The starting design was a nanobody aimed at elongation factor Tu from Alphaproteobacteria, possibly a single domain of it, and it sat against a patch of loops and short stretches of strand.

The target sequence: MSRWEAIVTSQPPITQQVTFIYTRDLATASAFLRDKVGLQLALNQNDLCHIYTVAPNAFLGVCVNREPPAEPGVTYSFVTPDVDSMYETLKARGVEFEAPPTLSERFNVYSCFFRGIESYRFEIQAFRNADWPAPLTAS

The starting nanobody: QVQLQESGGGLVQPGGSLRLSCAASGSISRFFLLGWYRQAPGKQRELVAAIFRSGRTNYADSVKGRFTISRDNAKNTVYLQMNSLKPEDTAVYYCTALREGRLPLYWGQGTQVTVSS

Both chains were numbered sequentially, without an antibody numbering scheme. Every structure here was predicted, and every verdict on binding was computed from those structures rather than measured.

The nanobody's CDR3 gathered around target N65: L98 lay against it, and G101 and R102 hydrogen-bonded to it through their backbones. Further along that loop, L105 rested on target L48. In CDR1, F32 covered target N65, R66 and E67, while R56 of CDR2 reached target R24 and E67. The framework also took part, with Y37 meeting target N46 and L47 meeting target D47. Each mutant was made from the best design up to that point, the parent sequence, and compared with it.

We began in CDR3 with R102->S, at an arginine whose backbone hydrogen-bonded to target N65. The mutant was predicted to improve binding and became the parent sequence. Serine kept the same bond, so the contacts did not explain the gain. Perhaps a long, positively charged side chain had been a burden where only the backbone was in use.

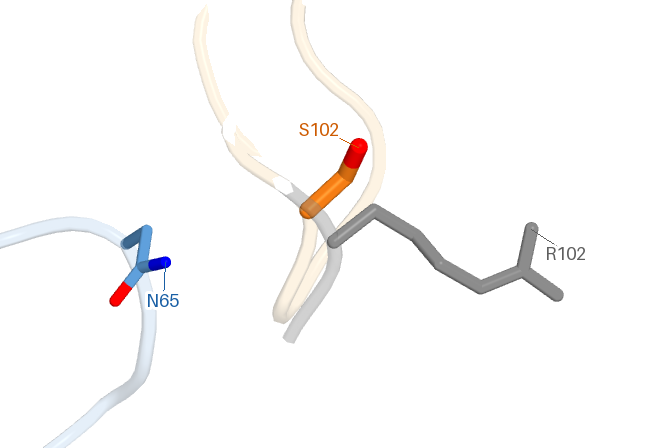
R102->S beside target N65, with the old side chain in gray, the new one in orange and target residues in blue. The close-ups each come from a single predicted structure, whose polar contacts are dashed; the text counts only contacts that most of the models share.

Next door came G101->D. This glycine made a backbone-to-backbone hydrogen bond with target N65. The edit was predicted to be strongly deleterious, and the mutant could not be placed on the target with confidence. Glycine allows close approaches and backbone angles that other residues find difficult, and the bond may have depended on that freedom.

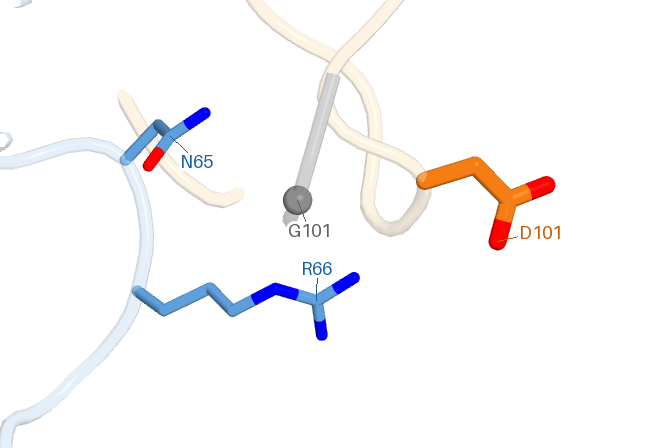
G101->D laid onto the parent's pose, with target N65 and R66.

R56->E reversed a charge in CDR2. The arginine formed a salt bridge with target E67 and lay along target R24, hydrogen-bonding to its backbone despite their like charges. This mutant scored far below the parent sequence, with no reliable pose. Glutamate could not donate that hydrogen bond, and it probably turned the attraction to E67 into repulsion.

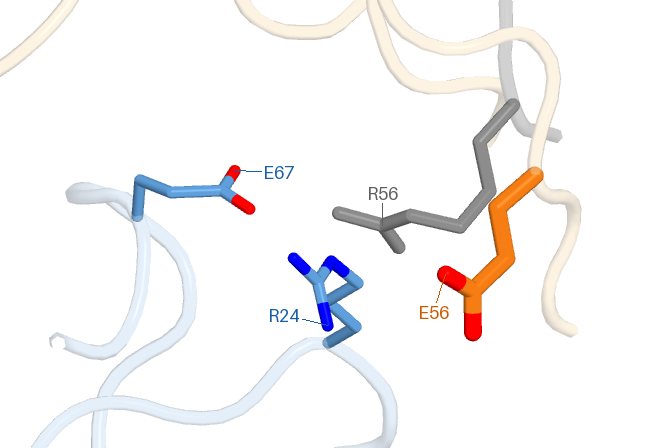
R56->E with target R24 and E67.

Back in CDR3, E100->K replaced a glutamate that only grazed target N65, R66 and E67. It was predicted to impair binding severely, and no convincing complex emerged. The glutamate may have complemented the positive charge of R66 even without a steady salt bridge, whereas lysine would have opposed it.

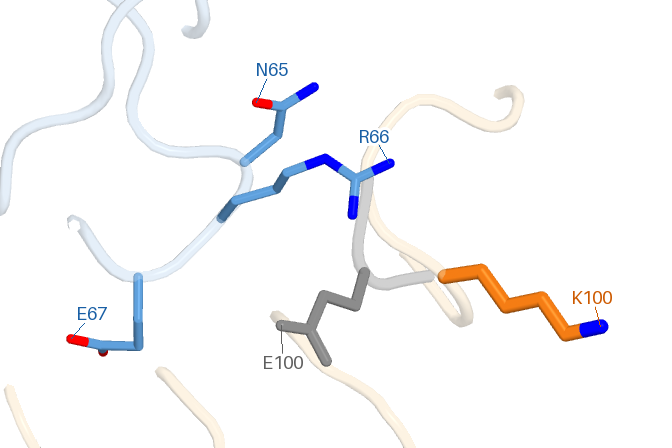
E100->K laid onto the parent's pose, with target N65, R66 and E67.

E100->H put a mostly uncharged ring in place of that same lightly touching glutamate. The result fell far below the parent sequence, and its position on the target was uncertain. Repulsion alone was therefore an unlikely explanation at this position, and the loss of the acidic group seemed the common thread.

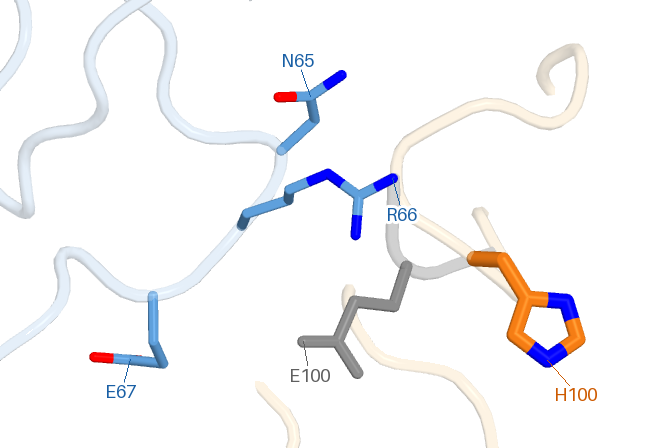
E100->H overlaid on the parent's pose, near target N65, R66 and E67.

With L98->R we came to a CDR3 leucine that, in the parent sequence, nestled against target L48 and N65. The prediction was for much weaker binding, and the mutant found no dependable way to sit. A compact, nonpolar side chain presumably suited this space better than a longer one whose charge needed water or a partner.

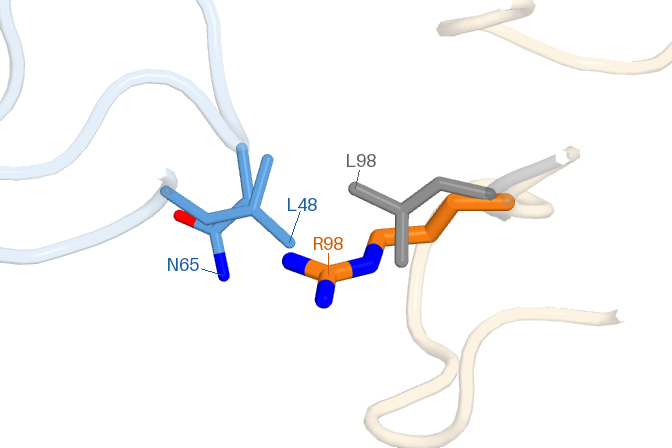
L98->R laid onto the parent's pose, with target L48 and N65.

In CDR1, L33->E changed a leucine that just brushed target L48. This edit, too, was predicted to be highly deleterious. Without a trustworthy pose the cause was unclear, though an added negative charge may have been unwelcome at a site that included target D25, D47 and E67.

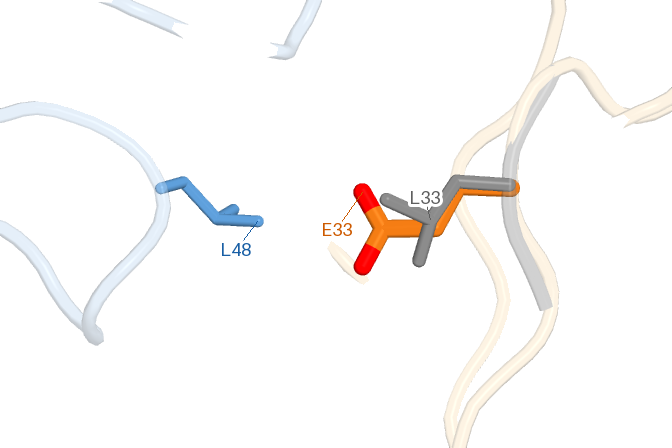
L33->E superimposed on the parent's pose, beside target L48.

L105->P concerned the other CDR3 leucine resting on target L48. The mutant scored far below the parent sequence and had no well-defined placement. Proline has less reach than leucine and also constrains the backbone, so it could have both given up the hydrophobic contact and bent the loop.

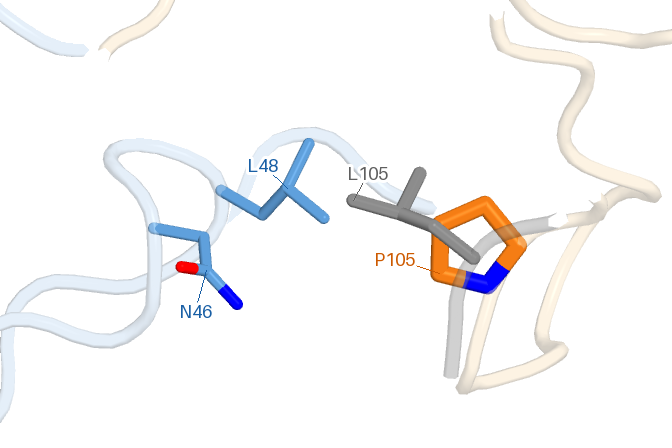
L105->P with target N46 and L48.

F52->L exchanged one hydrophobic residue for another in CDR2, where the phenylalanine leaned on target V64. Predicted binding dropped sharply, and the complex could not be modelled with confidence. Being nonpolar was apparently not enough, and the size and flat shape of the ring probably mattered.

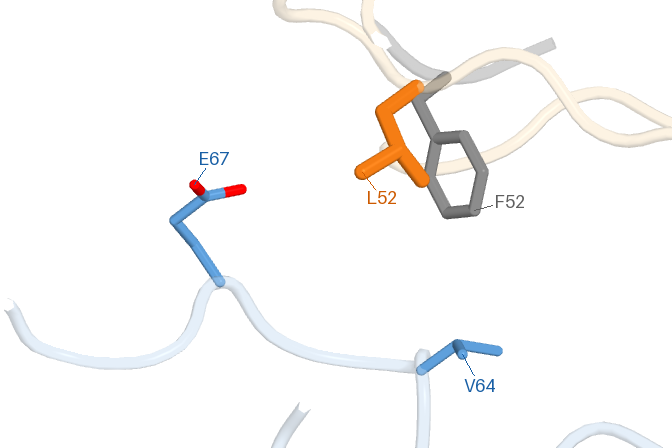
L52 replacing F52 in the edit F52->L, with target V64 and E67.

Then came L103->F, at a CDR3 leucine in slight contact with target Q45, L48, C49 and N65. This was predicted to impair binding, though less drastically. The new ring did settle against target C49, but that brought no net benefit, perhaps because the flexible leucine fitted the surrounding residues more easily.

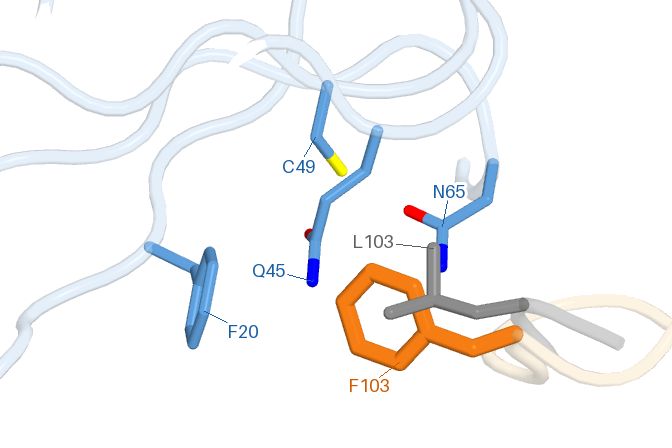
L103->F among target F20, Q45, C49 and N65.

R56->D returned to the arginine that linked target R24 and E67. The mutant scored far below the parent sequence and, like the glutamate version, lacked a credible pose. Either acid might have been expected to pair with R24, yet neither helped. The arginine's reach, hydrogen bonding and attraction to E67 seemed to outweigh its closeness to another positive charge.

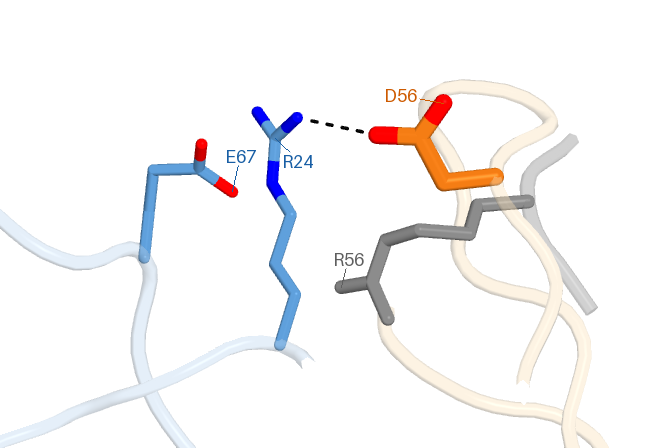
R56->D with target R24 and E67.

P104->N altered a CDR3 proline that had no steady contact with the target. The edit was predicted to be beneficial, and it joined R102->S in the parent sequence. The asparagine made no lasting contact either, so the gain was presumably indirect. Removing the proline may have let the loop present its neighbors, L103 and L105, more comfortably.

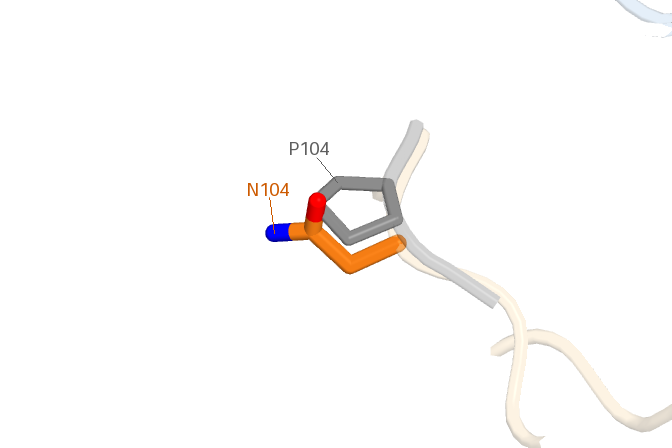
P104->N, with no target residue close enough to be drawn.

On this new parent sequence, L98->F revisited the leucine lying against target L48 and N65. It was predicted to impair binding greatly, and no clear binding arrangement was found. Since a nonpolar ring had now fared as poorly as arginine, the likeliest reading was a snug space with little room for anything larger than leucine.

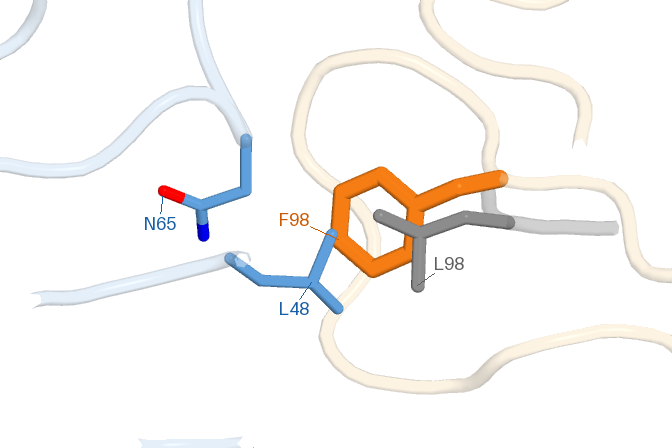
L98->F with target L48 and N65.

L33->R went back to the CDR1 leucine at the edge of target L48. This mutant scored above the parent sequence and replaced it. The arginine itself only skimmed target L48 and V64, but contacts shifted elsewhere. Binder F52 gained a contact with target R24, binder N58 came to rest on target D25, and binder G101 added a backbone hydrogen bond to target N65. Meanwhile, framework Y37 lost its contact and hydrogen bond with target N46, and framework L47 lost its hydrogen bond to target D47.

The gain seemed to come from a resettling of the nanobody toward its CDRs. Set beside the glutamate result, it also hinted at a preference for positive over negative charge here, although R33 formed no salt bridge.

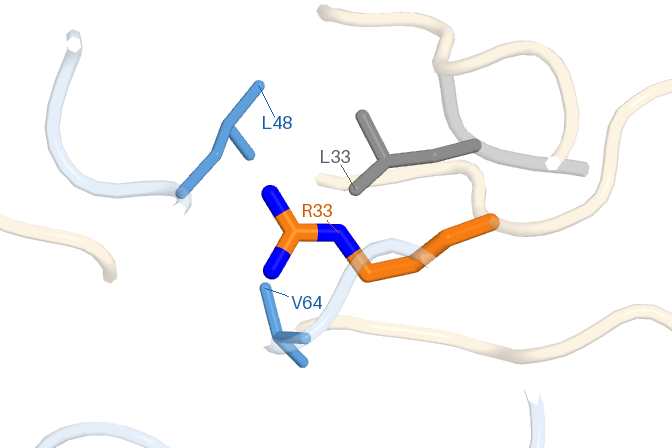
L33->R with target L48 and V64.

R99->E reversed the charge of a CDR3 arginine that made no consistent contact with the target. The edit was predicted to be strongly deleterious. The glutamate also stayed clear of the target, but binder F52 lost its contact with target R24. Local contacts could not account for so large an effect; the arginine may have supported the loop's shape or the nanobody's balance of charge.

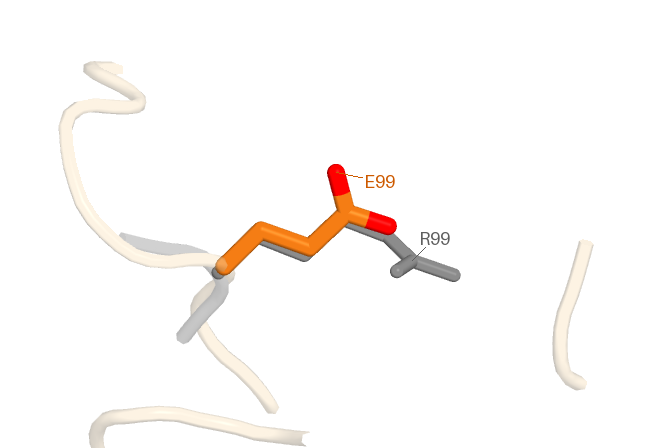
R99->E, with no target residue near enough to appear.

E100->W placed a large aromatic side chain where the glutamate still lightly touched target N65, R66 and E67. It scored far below the parent sequence, even though the tryptophan lay against R66. With lysine, histidine and tryptophan all faring badly, the position appeared to value the glutamate's negative charge, or its part in shaping the loop, over added contact area.

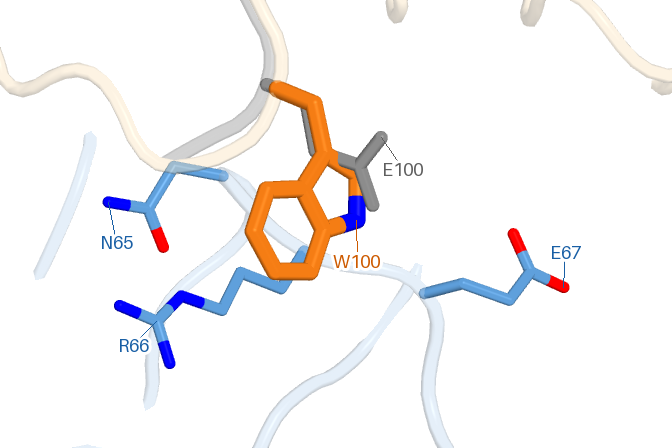
E100->W with target N65, R66 and E67.

F52->W enlarged the CDR2 ring, which by now touched both target R24 and V64. A large loss of binding was predicted. Tryptophan kept the contact with R24 but gave up the one with V64. Together with the leucine mutant, this suggested that phenylalanine had the size and shape to fit against V64, and that neither a smaller nor a larger side chain could stand in.

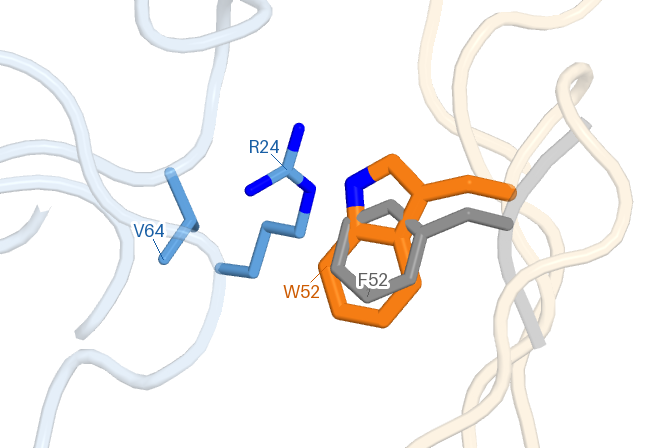
F52->W with target R24 and V64.

Also in CDR2, N58->T replaced the asparagine resting on target D25. The mutant scored below the parent sequence. Threonine no longer held the contact with D25 and made only a glancing one with target R24. Its shorter, branched side chain probably could not reach the aspartate as the amide had.

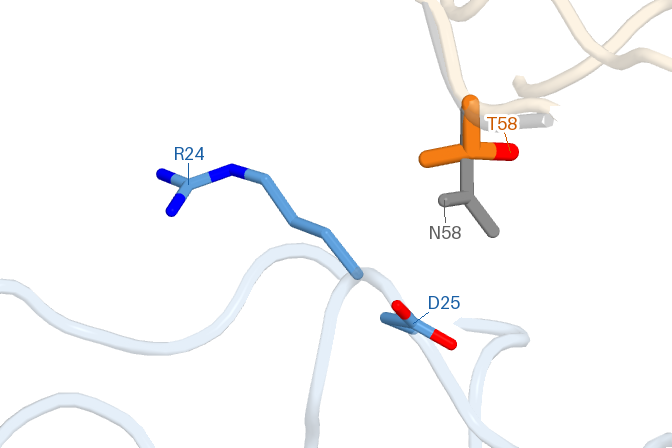
N58->T with target R24 and D25.

The best design overall thus carried L33->R + R102->S + P104->N. It scored far above the starting design, with moderate confidence in its predicted interface.

The final nanobody: QVQLQESGGGLVQPGGSLRLSCAASGSISRFFRLGWYRQAPGKQRELVAAIFRSGRTNYADSVKGRFTISRDNAKNTVYLQMNSLKPEDTAVYYCTALREGSLNLYWGQGTQVTVSS

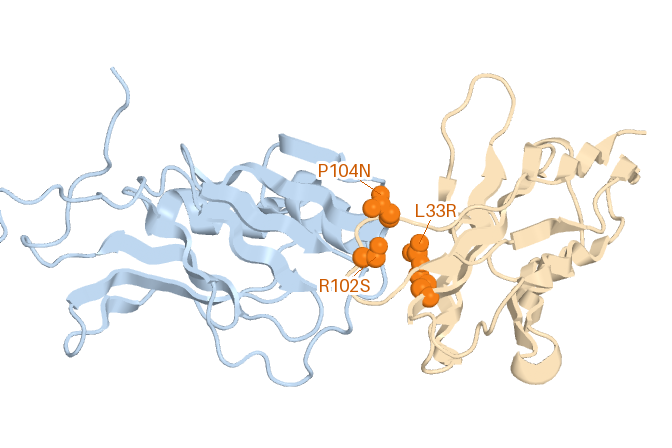
The whole final complex, with the target in pale blue, the binder in pale orange and the side chains that differ from the start as orange spheres.

So what did this target want from a binder? The predictions favored a CDR3 whose backbone could hydrogen-bond to target N65, with glycine at binder position 101 and serine preferred to arginine at 102. They favored leucines at 98 and 105 against target L48, and leucine at 103, which in the final model lay against target C49 and hydrogen-bonded through its backbone to target N46. Binder F32 covered target N65 to E67 in both the starting and final models, though it was never varied.

In CDR2, the models preferred phenylalanine at 52 against target V64 and R24, asparagine at 58 against target D25, and arginine over either acid at 56. That arginine still lay along R24 in the final model, although its salt bridge and hydrogen bond were gone. Positions with little or no direct contact mattered as well: the predictions favored arginine at 33 and 99, glutamate at 100, and asparagine over proline at 104.

They argued against acids at binder positions 33, 56, 99 and 101, against giving up the acid at 100, and against proline at 105. They also disfavored larger aromatic rings at 52, 98, 100 and 103, even where the ring found something new to touch.